Interviewer: The target is the carboxypeptidase regulatory-like domain-containing protein from a Planctomycetaceae bacterium.

Target sequence: MANSKTRYCSHTGLALAALAMLFAQGCHKSEVQLGAVQGEVTLDGQPLADATVRFIPTAGGRTAFGRTDTKGHYKMLYSASASGALVGSMRVEITTGDPDAPTPTEKVPAKYNVSSELTAEVGSKSNVLDFPLTSK

Starting minibinder: MAFESEREMRESLYQFEFDLTEMIRFLENPDDEDGPEERYRKLRRKYRRFIRYLRRYYRRFLRYLLQ

Backbone model:
Amino acid sequence: MANSKTRYCSHTGLALAALAMLFAQGCHKSEVQLGAVQGEVTLDGQPLADATVRFIPTAGGRTAFGRTDTKGHYKMLYSASASGALVGSMRVEITTGDPDAPTPTEKVPAKYNVSSELTAEVGSKSNVLDFPLTSK
Amino acid sequence: MAFESEREMRESLYQFEFDLTEMIRFLENPDDEDGPEERYRKLRRKYRRFIRYLRRYYRRFLRYLLQ
């Protein structure tokens, strides 16, 4: 009886420790070179709302994330405490929908997400980077 | 390779951090022009997204630990 509670407590403690380590590490990156990034995403000429934008540095380092609003506008976030993305060349992935949904909800072709052909260059100042996507 | 599995897990953790941060910022700084119903709708959408990605993160994390 008592051994079952110990097993569950171990798994919960490990997950919480992993989350705590993530938050602690997010505070040390003041020396990285970041550029502010914003822009607009469209699909077939229409604003693509509620899309997740990933900027993946080709030279390595932390991925930055953004999410488009109802007008298709996004701003990149590097971490909980820092805006922007690492300076340098990026592979860009754009996804919509919920991968755990019972039906497919992805609106964006694989060439813009899992097999992305999108690239971008982030400079050290403000960057306006637009992504006009097509469904074909 | 184990390296690609670890990278995939790290990216899931970064995605989880991003979604959590967006929800916290919304709770701290809701749009001034929103009425109660619009604020509730926005929060429900953010909560649903947070829960879905938490479930995805949990499954990937367990797979990484137990392989």

Designer: Every structure here is computed, and every verdict on binding comes from a prediction of the interface rather than a measurement.

Interviewer: What happens with Glu11Tyr and Asp19Ile, in the binder's first helix?

Designer: The pair is computed to be strongly unfavorable, with no reliable pose. Glu11 loses its hydrogen bond to target Thr63, and Asp19 its salt bridge to target Arg67. Removing acids probably suits this arginine-bearing surface poorly, though neither change is isolated.

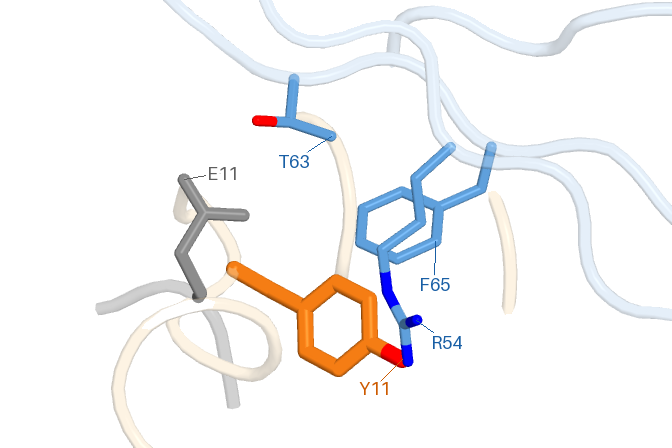
Glu11Tyr is overlaid on the baseline pose near target Arg54, Thr63 and Phe65, with the old side chain gray, the new orange and target residues blue. In every panel, a dashed line is a polar contact in that particular model; the text counts only contacts that most of the models share.

Interviewer: And Leu66Arg, at the end of the second helix?

Designer: It is computed to be neutral, so the baseline stays. Neither side chain holds a target contact. Elsewhere, target Arg54 trades a hydrogen bond with binder Gln15 for a salt bridge with binder Glu11.

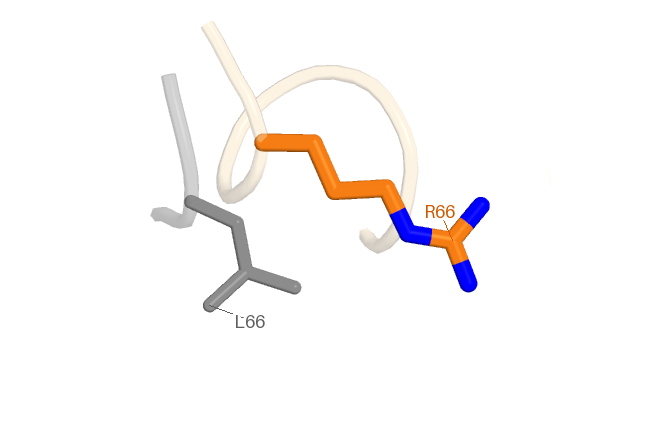
Leu66Arg appears with no target residue near enough to draw.

Interviewer: How about Glu17Lys, Thr21Ile and Glu22Ile in the first helix?

Designer: Together they are computed to be very unfavorable, and the binder cannot be placed with confidence. In the baseline, Glu17 and Glu22 pair with target Arg62 and Arg67, while Thr21 rests against target Leu77. Reversing one charge and erasing another plausibly spoils the electrostatic match.

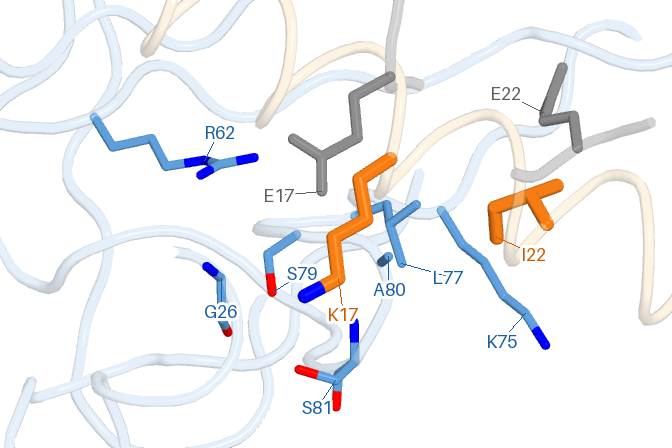
Glu17Lys and Glu22Ile are overlaid on the baseline pose with target Arg62, Leu77 and Ala80.

Interviewer: What does Gln15Glu do in that helix?

Designer: Its computed effect is negligible, and it is not kept. Both side chains lie against target Phe65, but glutamate gives up the hydrogen bond to target Arg54 without forming a salt bridge.

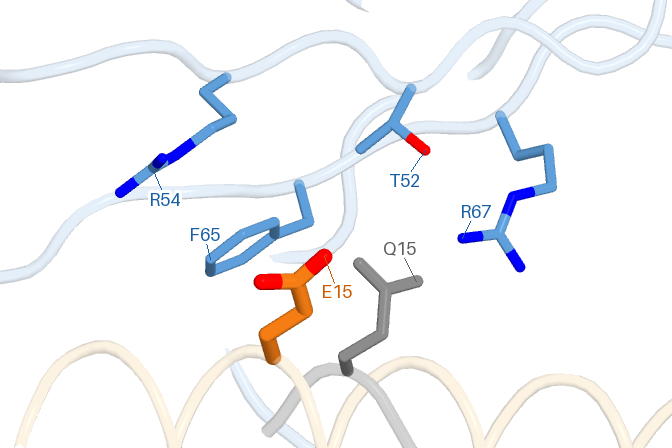
Gln15Glu is shown with target Arg54 and Phe65.

Interviewer: And Arg25Glu, farther along?

Designer: This too is computed to be neutral, so Arg25 stays. Its hydrogen bond to the backbone of target Ala80 disappears, and glutamate finds no lasting partner, suggesting that bond is dispensable.

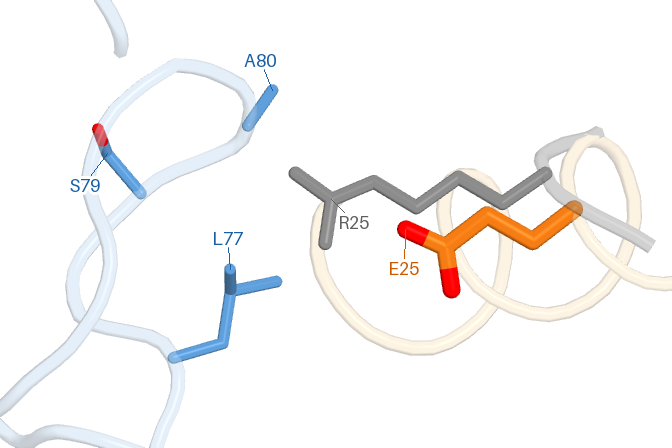
Arg25Glu is shown with target Leu77, Ser79 and Ala80.

Interviewer: What about Thr21Ile alone?

Designer: It is computed to be about level with the baseline and is set aside. Isoleucine keeps the contact with target Leu77 and adds target Ala80, without evident benefit. That tolerance points toward the glutamate changes as the trouble in the earlier triple variant.

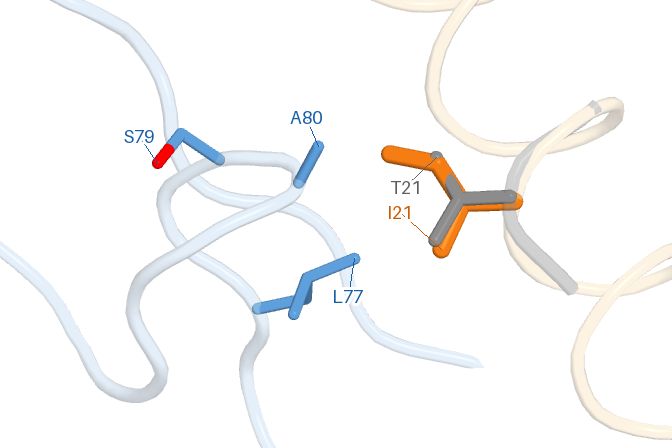
Thr21Ile appears beside target Leu77 and Ala80.

Interviewer: Suppose Leu20Arg in the first helix joins Arg52Tyr and Arg56Tyr in the second?

Designer: That variant is computed to be highly unfavorable, leaving the pose uncertain. Baseline Leu20 has no regular target partner, Arg52 forms a salt bridge with target Asp98, and Arg56 grazes target Pro99 and Asp100. Losing positive charge beside this acidic loop may matter, but Leu20Arg could also disturb the binder's fold.

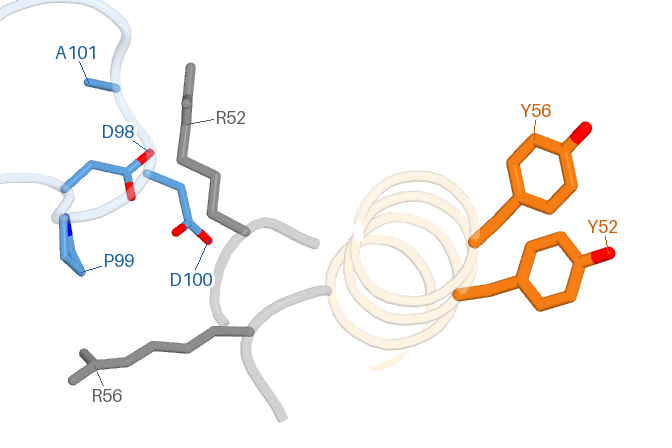
Arg52Tyr and Arg56Tyr are overlaid on the baseline pose near target Asp98, Pro99 and Asp100.

Interviewer: How do Glu11Asp and Phe16Leu fare in the first helix?

Designer: They are computed to be favorable, and both enter the baseline. Asp11 keeps the hydrogen bond to target Thr63 and adds a salt bridge to target Arg54, which releases binder Gln15. Position 16 has no steady contact either way. The shorter acid may fit better, but the credit cannot be divided.

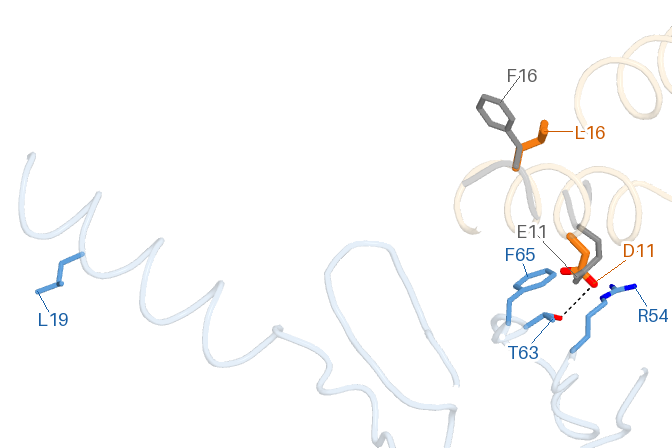
Glu11Asp and Phe16Leu are shown with target Arg54, Thr63 and Phe65.

Interviewer: And Tyr14Glu, Glu17Gln and Phe18Tyr nearby?

Designer: The combination is computed to be strongly unfavorable, with no dependable pose. Baseline Tyr14 lies against target Arg62 and Phe65, Glu17 pairs with that arginine, and Phe18 nestles against target Phe65, Gly66, Arg67 and Leu77. Losing a ring, losing a charge or burying a hydroxyl could each contribute.

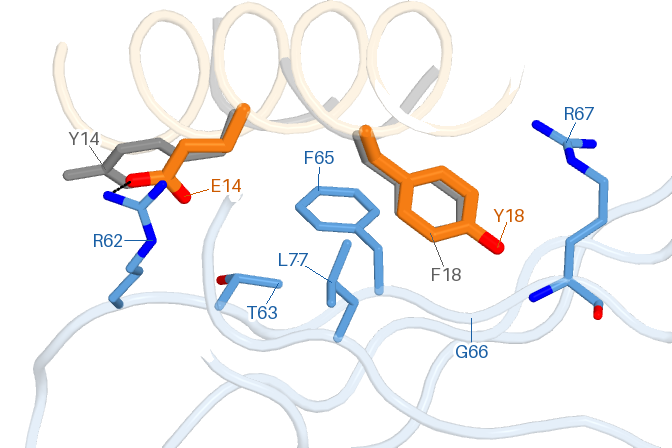
Phe18Tyr and Tyr14Glu appear with target Arg62, Phe65, Arg67 and Leu77.

Interviewer: What about Tyr14Phe with Phe18Asp?

Designer: This pair is computed to be very unfavorable, and no clear binding mode emerges. Position 14 keeps its ring, but aspartate probably cannot replace Phe18's broad nonpolar contact with target Phe65 and Leu77.

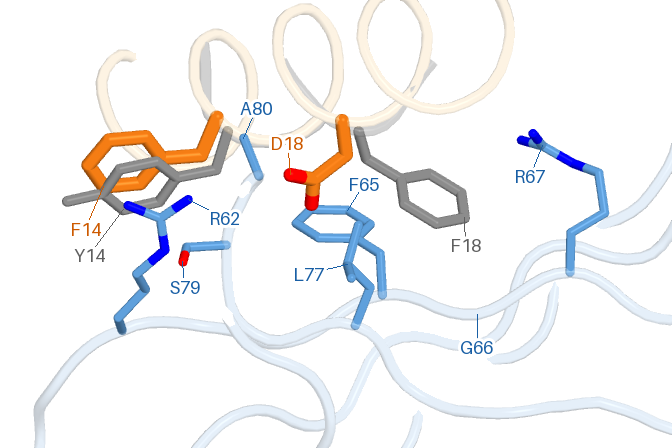
Phe18Asp and Tyr14Phe are overlaid on the baseline pose near target Arg62, Phe65 and Leu77.

Interviewer: And Phe18Lys with Tyr53Trp, one in each helix?

Designer: Again the result is computed to be highly unfavorable, without a trustworthy pose. Tyr53 only brushes target Thr52 and Arg67 in this baseline, so putting a charge in place of the well-packed Phe18 is the likelier cause.

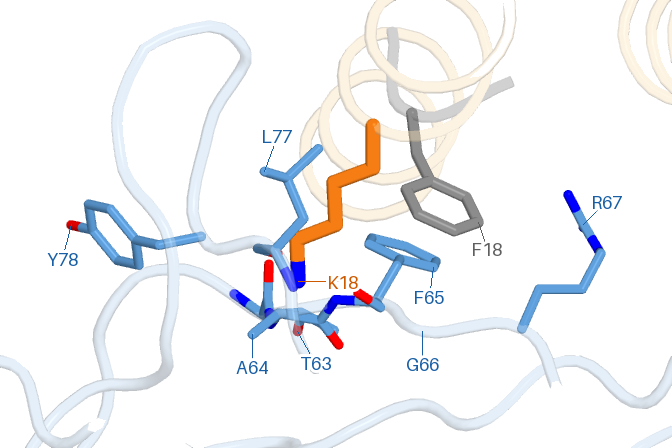
Phe18Lys is overlaid on the baseline pose among target Phe65, Gly66, Arg67 and Leu77.

Interviewer: What comes of Phe18Leu with Arg25Lys?

Designer: These are computed to be strongly unfavorable too, and the placement becomes unreliable. Arg25's bond to target Ala80 looks expendable from Arg25Glu, so suspicion falls on Leu18. It is hydrophobic, but may not cover the patch from target Phe65 to Leu77 as a flat ring does.

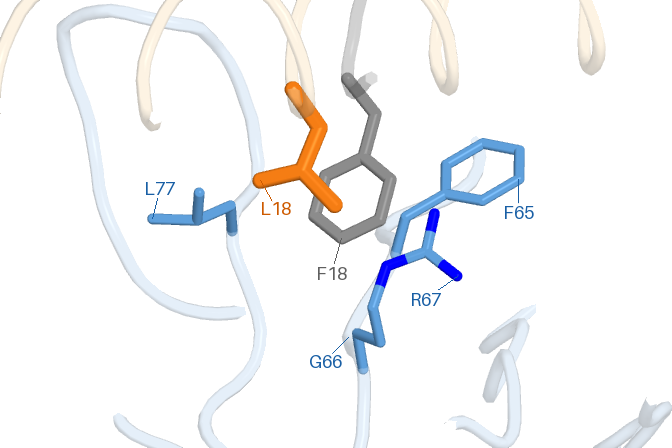
Phe18Leu is shown with target Phe65, Gly66, Arg67 and Leu77.

Interviewer: How about Tyr14Phe with Gln15Asn?

Designer: The variant is computed to be sharply unfavorable, with no convincing pose. Both baseline residues touch target Phe65, and Tyr14 also meets target Arg62. The missing hydroxyl or shorter amide may matter, but these contacts do not readily explain so large a loss.

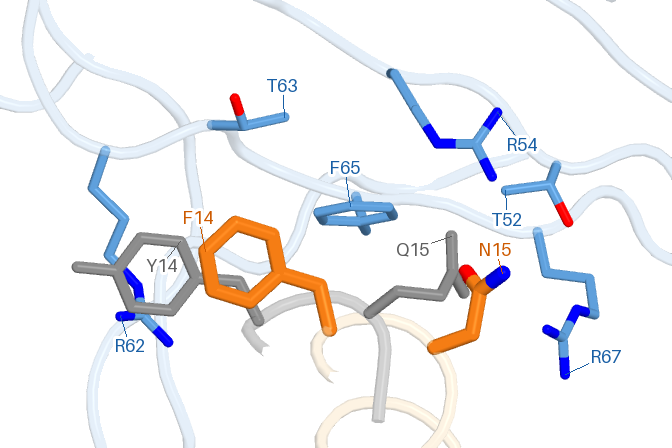
Tyr14Phe and Gln15Asn appear with target Arg54, Arg62 and Phe65.

Interviewer: And Gln15Glu alongside the loop changes Met1Glu and Asp32Pro?

Designer: This set is computed to be favorable, and all three join the baseline. Glu15 stays against target Phe65 and now forms a salt bridge with target Arg54. Neither loop position holds a target contact, before or after. The bridge may help, but Gln15Glu alone is neutral in the starting design, so the altered neighbors or the loop changes may contribute.

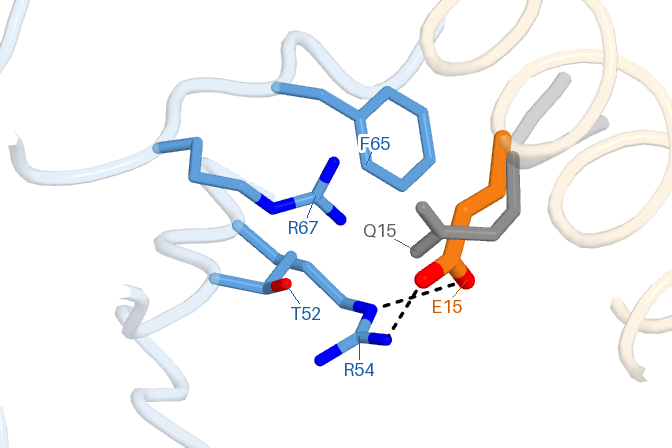
Gln15Glu is shown with target Thr52, Arg54, Phe65 and Arg67.

Interviewer: What does Tyr53Asn do in the second helix?

Designer: It is computed to be favorable and carries forward. Tyrosine leans on target Pro99, whereas asparagine has no lasting contact. However, binder Arg45 gains a salt bridge to target Asp98, and binder Arg52 a hydrogen bond to the backbone of target Gly97. Removing the ring may let these arginines settle against the loop.

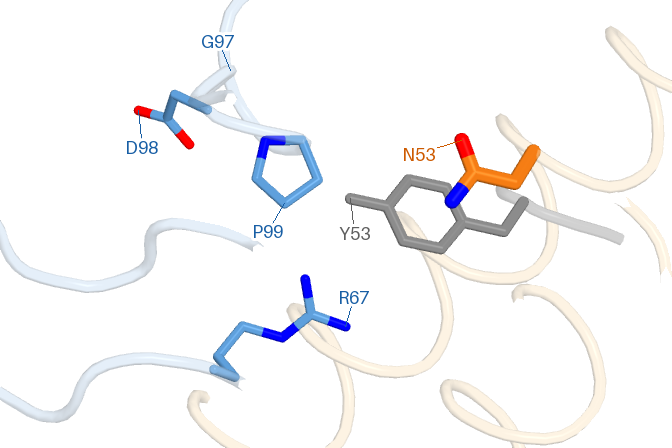
Tyr53Asn appears near target Gly97, Asp98 and Pro99.

Interviewer: And Arg49Glu, one turn away?

Designer: That change is computed to be strongly unfavorable. Arg49 pairs with target Asp50 and lies against target Arg67 and Pro99, while glutamate puts a like charge beside Asp50, probably repelling it. Binder Arg45 also loses its contacts with target Asp98, Pro99 and Asp100. New contacts there from binder Arg52, Arg56 and Arg59 apparently cannot compensate.

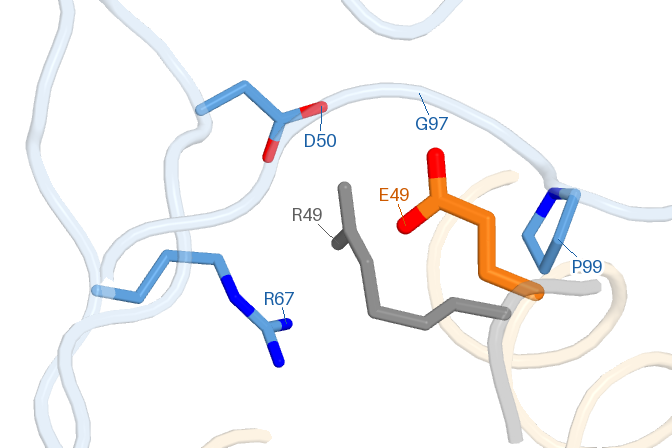
Arg49Glu is shown with target Asp50, Arg67 and Pro99.

Interviewer: Which design is best overall?

Designer: The baseline carrying Met1Glu, Glu11Asp, Gln15Glu, Phe16Leu, Asp32Pro and Tyr53Asn. It is computed to be far more favorable than the start, with a confidently predicted interface.

Final sequence: EAFESEREMRDSLYELEFDLTEMIRFLENPDPEDGPEERYRKLRRKYRRFIRNLRRYYRRFLRYLLQ

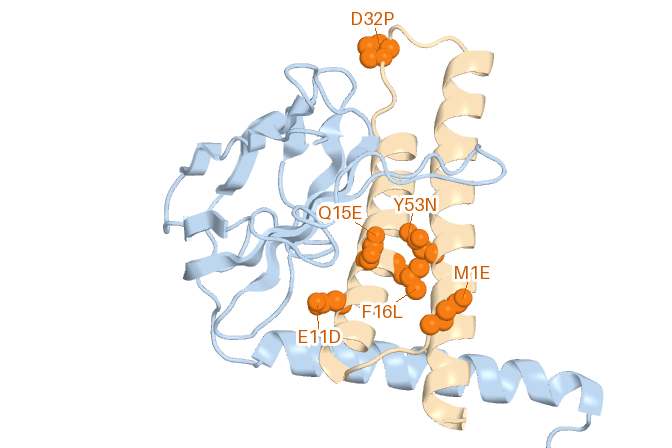
The final complex shows the target in pale blue and the binder in pale orange, with changed side chains as orange spheres.

Interviewer: So what does this target want from a binder?

Designer: The predictions favor a first helix with an aromatic center surrounded by acids. Binder Phe18 and Tyr14 cover the patch around target Phe65. Binder Glu15 pairs with target Arg54, Glu17 with target Arg62, and Asp19 and Glu22 with target Arg67, while Asp11 hydrogen-bonds to target Thr63. Binder positions 21, 25 and 66 appear more forgiving.

On the second helix, they favor arginines at 45, 48, 49 and 52, facing target Asp50 and the target loop from Gly97 to Asp100, with asparagine rather than tyrosine at binder position 53.

They argue against an acid at binder position 49. They also discourage replacing Phe18 or Tyr14 and stripping the first helix's acids, though that evidence comes only from combined changes.